An isoleucine just past a glycine-rich loop stands out on the target, tropinone reductase I. Helices, strands and a loop of the starting binder, a 68-residue minibinder, all gather around it.

Target sequence: MTALVTGGTRGIGHAVVEELAELGATVYTCSRNEEALNKCLQEWSVKGFKVNGCVCDVSSRPQRVKLIQNVSSAFHGKLNILVSSITPM

Starting binder: SRELREIVIYVEEGGERVLRYPAAEVDEDAESPEDRAIIRNVVRDAISRAKETGKVIVVEFTARPSSQ

That isoleucine is the target's I12. Nearby, the binder's second helix lies against a target helix, and its third strand pairs with the target strand running from I81 to I86. All structures and effects on binding here are computed predictions, not measurements. Replacements are always in the binder, and each variant is compared with the reference, the best design up to that point.

Problem: Binder E16 sits in a loop and has no lasting contact with the target. Is predicted binding gained or reduced with E16Q?

Solution: Neither; it is about the same, and the reference stands. Q16 is also out of contact, so removing the charge probably matters little in this pose.

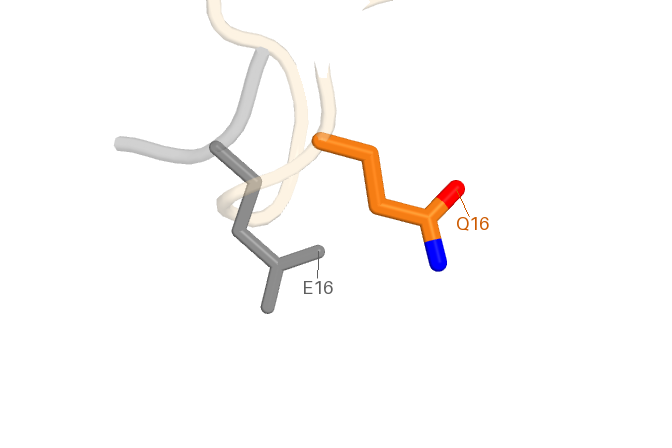
E16Q, with no target residue near enough to draw; close-ups show the old side chain in gray, the new in orange and target residues in blue. Throughout, dashed lines are the polar contacts of just the one model drawn; a bond that most other predictions lack is treated as absent in the text.

Problem: I47, in the binder's second helix, rests against target M1, L20 and L23. Is I47V positive, negative or null for predicted affinity?

Solution: Null, most likely, so it is not kept. V47 leaves those partners for target I81, which binder A50 now also touches. One hydrophobic contact may compensate for another.

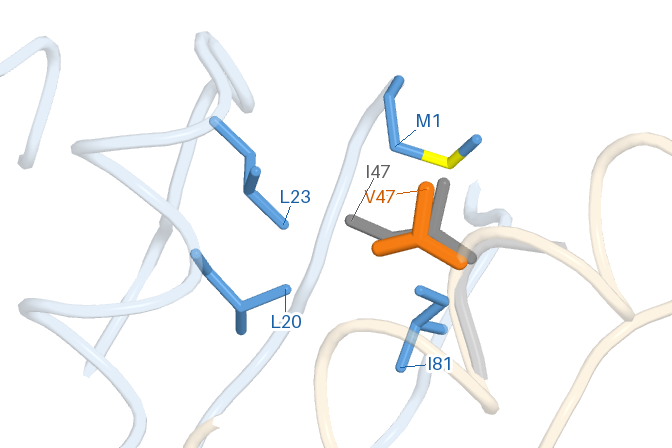
I47V with target M1, L20, L23 and I81.

Problem: E3, in the binder's first helix, makes no steady contact with the target. How does E3S rate as a modification to predicted binding?

Solution: Beneficial, most likely, and this variant becomes the reference. S3 makes no steady contact either, so the contacts do not explain the gain.

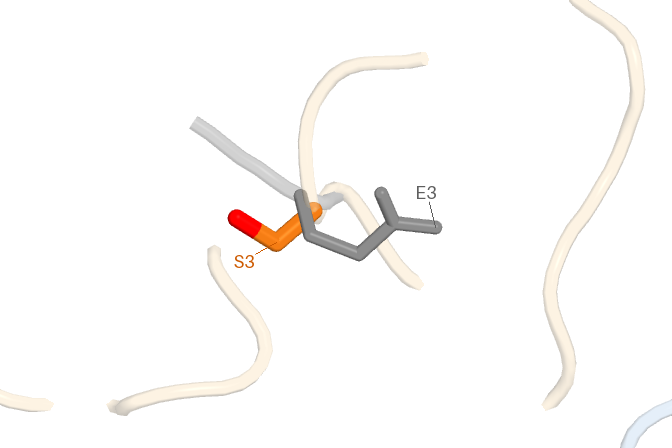
E3S, with no target residue close enough to show.

Problem: In a binder loop, E28 forms a backbone hydrogen bond with target I12, and D29 a salt bridge with target R10. T62, in the third strand, grazes target I86. If E28F, D29P and T62V were the only differences from the reference, would predicted binding remain the same?

Solution: No, it would decrease, and the reference stays. F28 leans on target I12 without the hydrogen bond, P29 only brushes target G11 and I12, and V62 still grazes target I86. Binder I47 gains target I81, while binder I39 loses target I12. Giving up the loop's polar links is a plausible cost, but no replacement is tested alone.

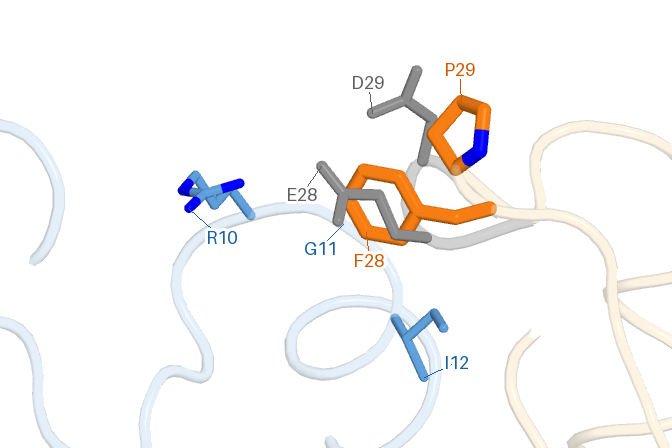
E28F and D29P with target R10, G11 and I12.

Problem: R40, in the binder's second helix, lies against target E19 and forms salt bridges with it and target E22. In the third strand, V56 skims target L79 and N80, and I57 makes backbone hydrogen bonds with target N80 and L82. How would R40W, V56S and I57R together change the modelled interaction?

Solution: They would weaken it greatly, and none is kept. W40 still touches target E19 but has no charge to pair with it, while S56 and R57 lose steady contact. Losing both salt bridges and strand pairing probably explains the drop, though the blame cannot be divided.

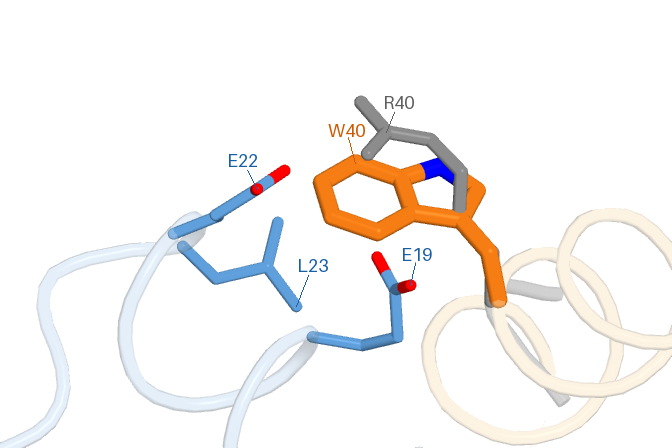
R40W with target E19, E22 and L23.

Problem: K51, in the binder's second helix, lies against target M1. Which direction does predicted affinity move with K51E?

Solution: Downward, so K51 stays. E51 still touches target M1, leaving the loss unexplained by contacts. A negative charge may be less welcome on a helix that faces an acidic stretch of the target.

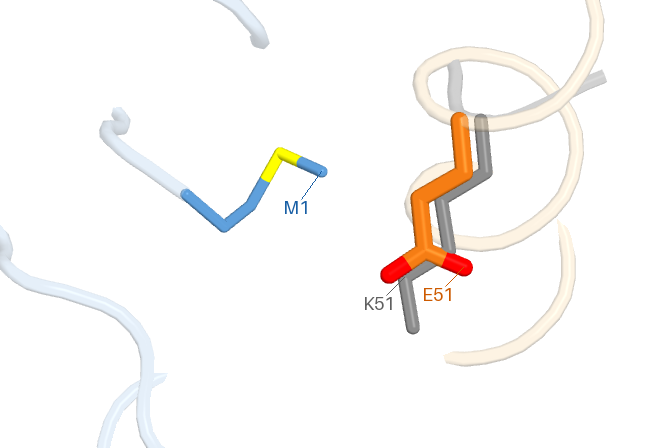
K51E with target M1.

Problem: Binder I57 pairs through its backbone with target N80 and L82. Is predicted binding gained or reduced with I57W?

Solution: Reduced, and the reference is unchanged. W57 keeps the hydrogen bonds. Binder R40 and I47 pick up target L23 and I81 respectively, while binder I39 loses target I12. Isoleucine's branched side chain favors strands and may seat this segment better than a bulky ring does.

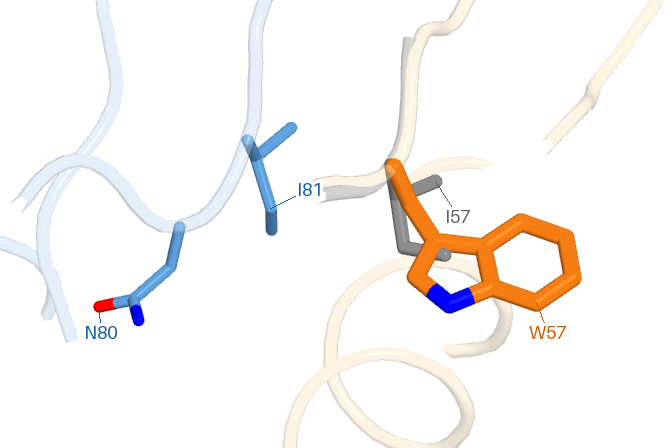
I57W with target N80 and I81.

Problem: Binder E28 bonds to the backbone of target I12, and V43, in the second helix, touches target V16, E19 and L20. Binder V59, in the third strand, pairs with target L82 and S84 and rests on target V83. Are E28Q, V43A and V59K together positive, negative or null for predicted affinity?

Solution: Negative, most likely, so they are dropped. The backbone bonds survive, but A43 reaches only target L20, and K59 loses target V83. Binder A46 gains target I81, and binder I39 loses target I12. Thinner hydrophobic packing is a likely cause, though the replacements are not separated.

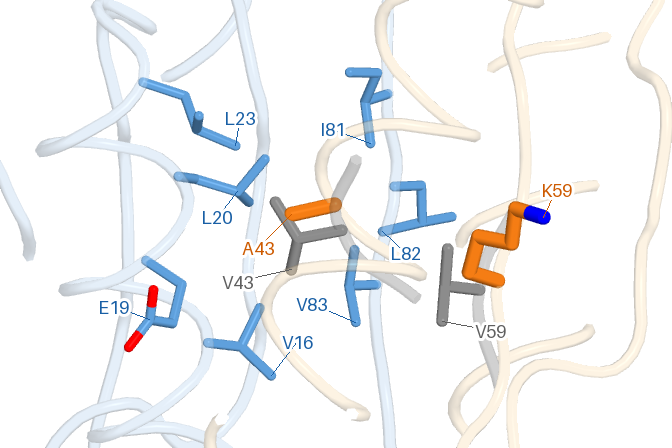
V59K and V43A with target V16, E19, L20, L23, I81, L82 and V83.

Problem: Y10, in the binder's first helix, has no steady partner on the target. How does Y10E rate as a modification to predicted binding?

Solution: Beneficial, most likely, and it joins E3S in the reference. E10 forms salt bridges with target R61 and R64 and lies against the latter. Binder E6 also pairs with target R64, and binder I7 meets target V58. Binder R5 and I39 let go of target I12, and binder V43 of target E19. Complementary charge seems to draw the first helix onto a new, basic patch.

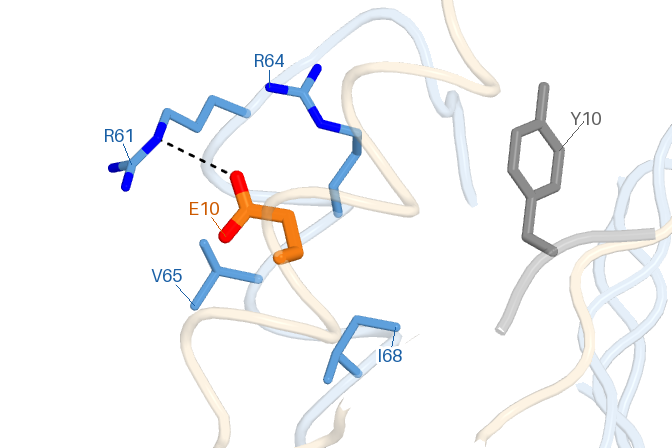
Y10E, with the old binder laid onto the new pose, beside target R61, R64, V65 and I68.

Problem: G14, in the binder's first helix, has no stable contact with the target. If G14L were the only difference from the reference, would predicted binding remain the same?

Solution: Yes, roughly, and it is not adopted. L14 reaches target I68, but this hydrophobic contact appears to add little alone.

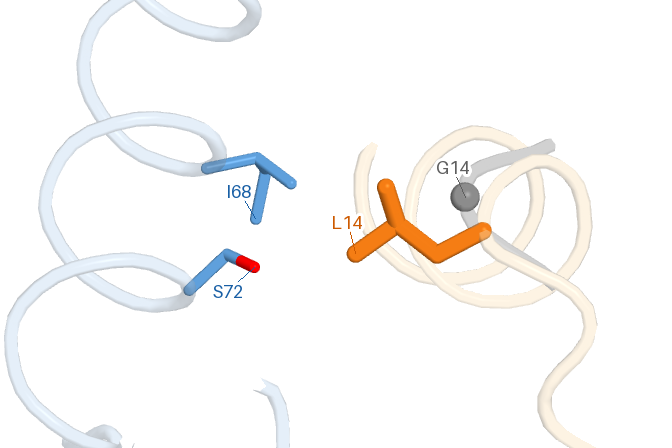
G14L with target I68 and S72.

Problem: In the current reference, binder E16 lightly touches target G77 and L79. How would E16Q change the modelled interaction now?

Solution: It would weaken it, so E16 stays. Q16 has no steady contact. Binder E6 loses target R64 and binder I7 loses target V58, although binder I47 gains target L20. The replacement was neutral earlier, so its effect seems to depend on how the first helix sits.

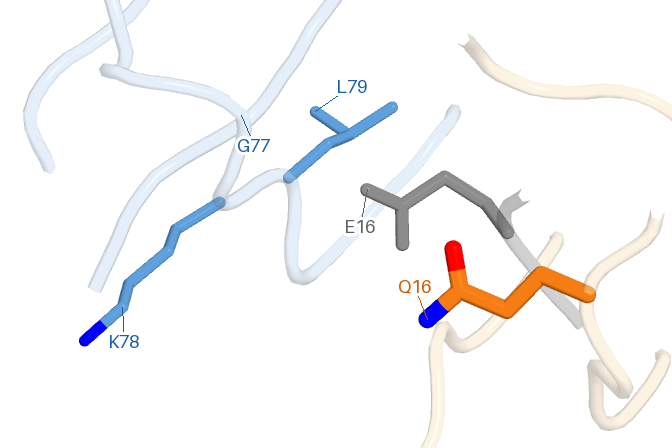
E16Q with target G77, K78 and L79.

Problem: T62, in the binder's third strand, now rests on target P88. Which direction does predicted affinity move with T62P?

Solution: Sharply downward, and the reference holds. P62 loses contact, and the salt bridges from binder E10 and E13 to the target's arginine patch disappear, while binder V43 regains target E19. Proline restricts the backbone and lacks an amide hydrogen, so it probably distorts the strand, with effects reaching the first helix.

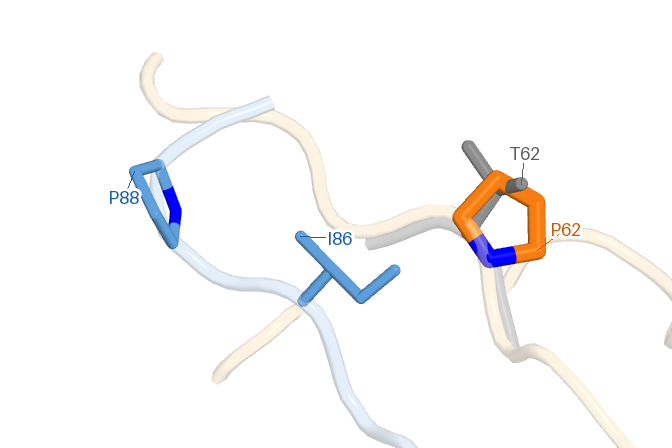
T62P with target I86 and P88.

Problem: F61, in the binder's third strand, nestles among target I12, V16, V83 and S85, and its backbone bonds to target S84 and I86. Is predicted binding gained or reduced with F61D?

Solution: Greatly reduced, so F61 is retained. D61 keeps only the bond to target S84. Binder E6 and I7 lose target R64 and V58, though binder V43 and I47 gain target E19 and L20. A short, charged side chain presumably cannot fill the largely nonpolar pocket and is costly to bury.

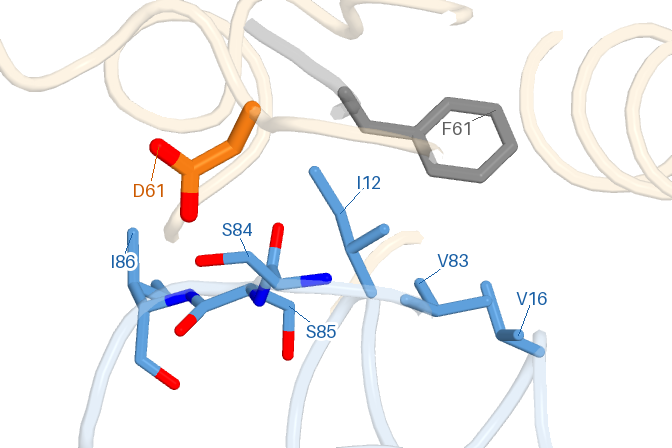
F61D with target I12, V16, V83, S84, S85 and I86.

Problem: Binder E6 forms a salt bridge with target R64, and binder E10 with target R61 and R64. A46, in the second helix, just reaches target I81. Are E6R, E10N and A46V together positive, negative or null for predicted affinity?

Solution: Negative, most likely, and none is carried forward. R6 and N10 make no steady contact, and binder I7 leaves target V58, R64 and L82 for target I12. V46 settles against target I81, and binder V43 and I47 gain target E19 and L20. Losing the acidic pair probably releases the first helix, which fits the Y10E result, but no single replacement is isolated.

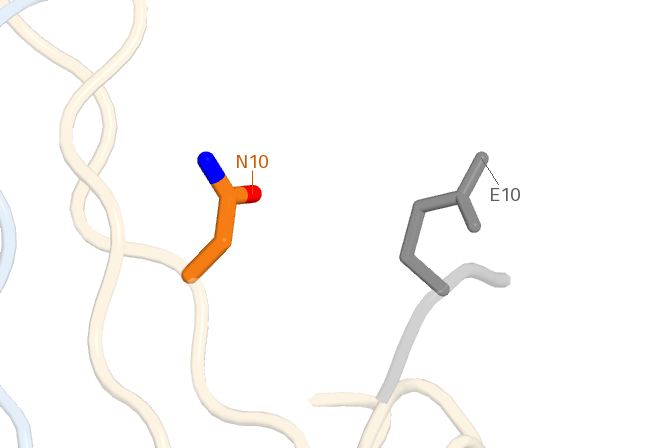
E10N, with the old binder laid onto the new pose and no target residue near enough to draw.

Problem: V56, in the binder's third strand, now sits against target L79 and I81. How does V56I rate as a modification to predicted binding?

Solution: Harmful, most likely, so V56 remains. I56 keeps both partners, but binder V11 loses target L79 and binder E13 loses its salt bridge to target R61. The extra methyl group may nudge the first helix aside.

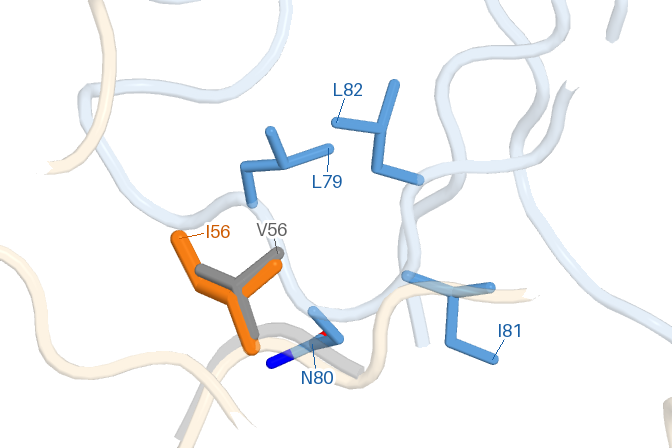
V56I with target L79, N80, I81 and L82.

Problem: Binder G14 has no steady contact, E16 brushes target G77 and L79, and V43 rests on target L20. If G14L, E16Q and V43L were the only differences from the reference, would predicted binding remain the same?

Solution: No, it would increase, and all three enter the reference. L14 meets target I68, Q16 lies against target L79 and hydrogen-bonds to its backbone, and L43 spans target E19 and L20. Binder E10 gains target I68 and binder I57 gains target I81, while the salt bridges from binder E10 to target R64 and binder E13 to target R61 lapse. Alone, G14L is neutral and E16Q neutral or harmful in the predictions. The gain may therefore come from V43L or from the combination, but V43L is never tested alone.

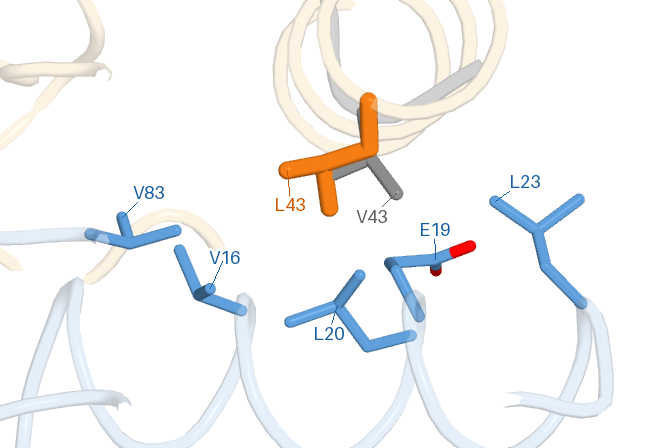
V43L with target V16, E19, L20, L23 and V83.

This variant is the best overall. It carries E3S, Y10E, G14L, E16Q and V43L, and is predicted to bind far better than the starting binder, with a confidently modelled interface.

Final binder: SRSLREIVIEVEELGQRVLRYPAAEVDEDAESPEDRAIIRNVLRDAISRAKETGKVIVVEFTARPSSQ

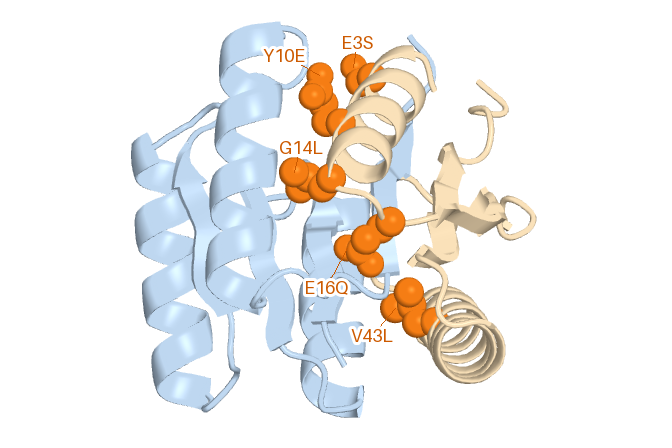
The final complex, with the target in pale blue, the binder in pale orange and side chains that differ from the start as orange spheres.

The predictions favor a binder whose third strand pairs with the target from N80 to I86, through the backbones of binder I57, V59, F61 and A63. That strand does best with compact, branched side chains at 56, 57 and 59, and a large hydrophobic one at 61 against target I12, V16 and V83. The binder's second helix suits hydrophobic residues at 43 and 47 near target L20, L23 and I81, with arginines at 36 and 40 facing target E18 and E19. Its first helix suits acidic residues at 6 and 10 opposite target R61 and R64. Binder L14 and Q16 are favored only in combination with L43.

The predictions disfavor aspartate at binder position 61, proline at 62, glutamate at 51 and extra bulk at 56 or 57. On weaker evidence from combined replacements, they also argue against giving up the salt bridges of binder E6, E10, D29 or R40, or the backbone bond from binder E28 to target I12.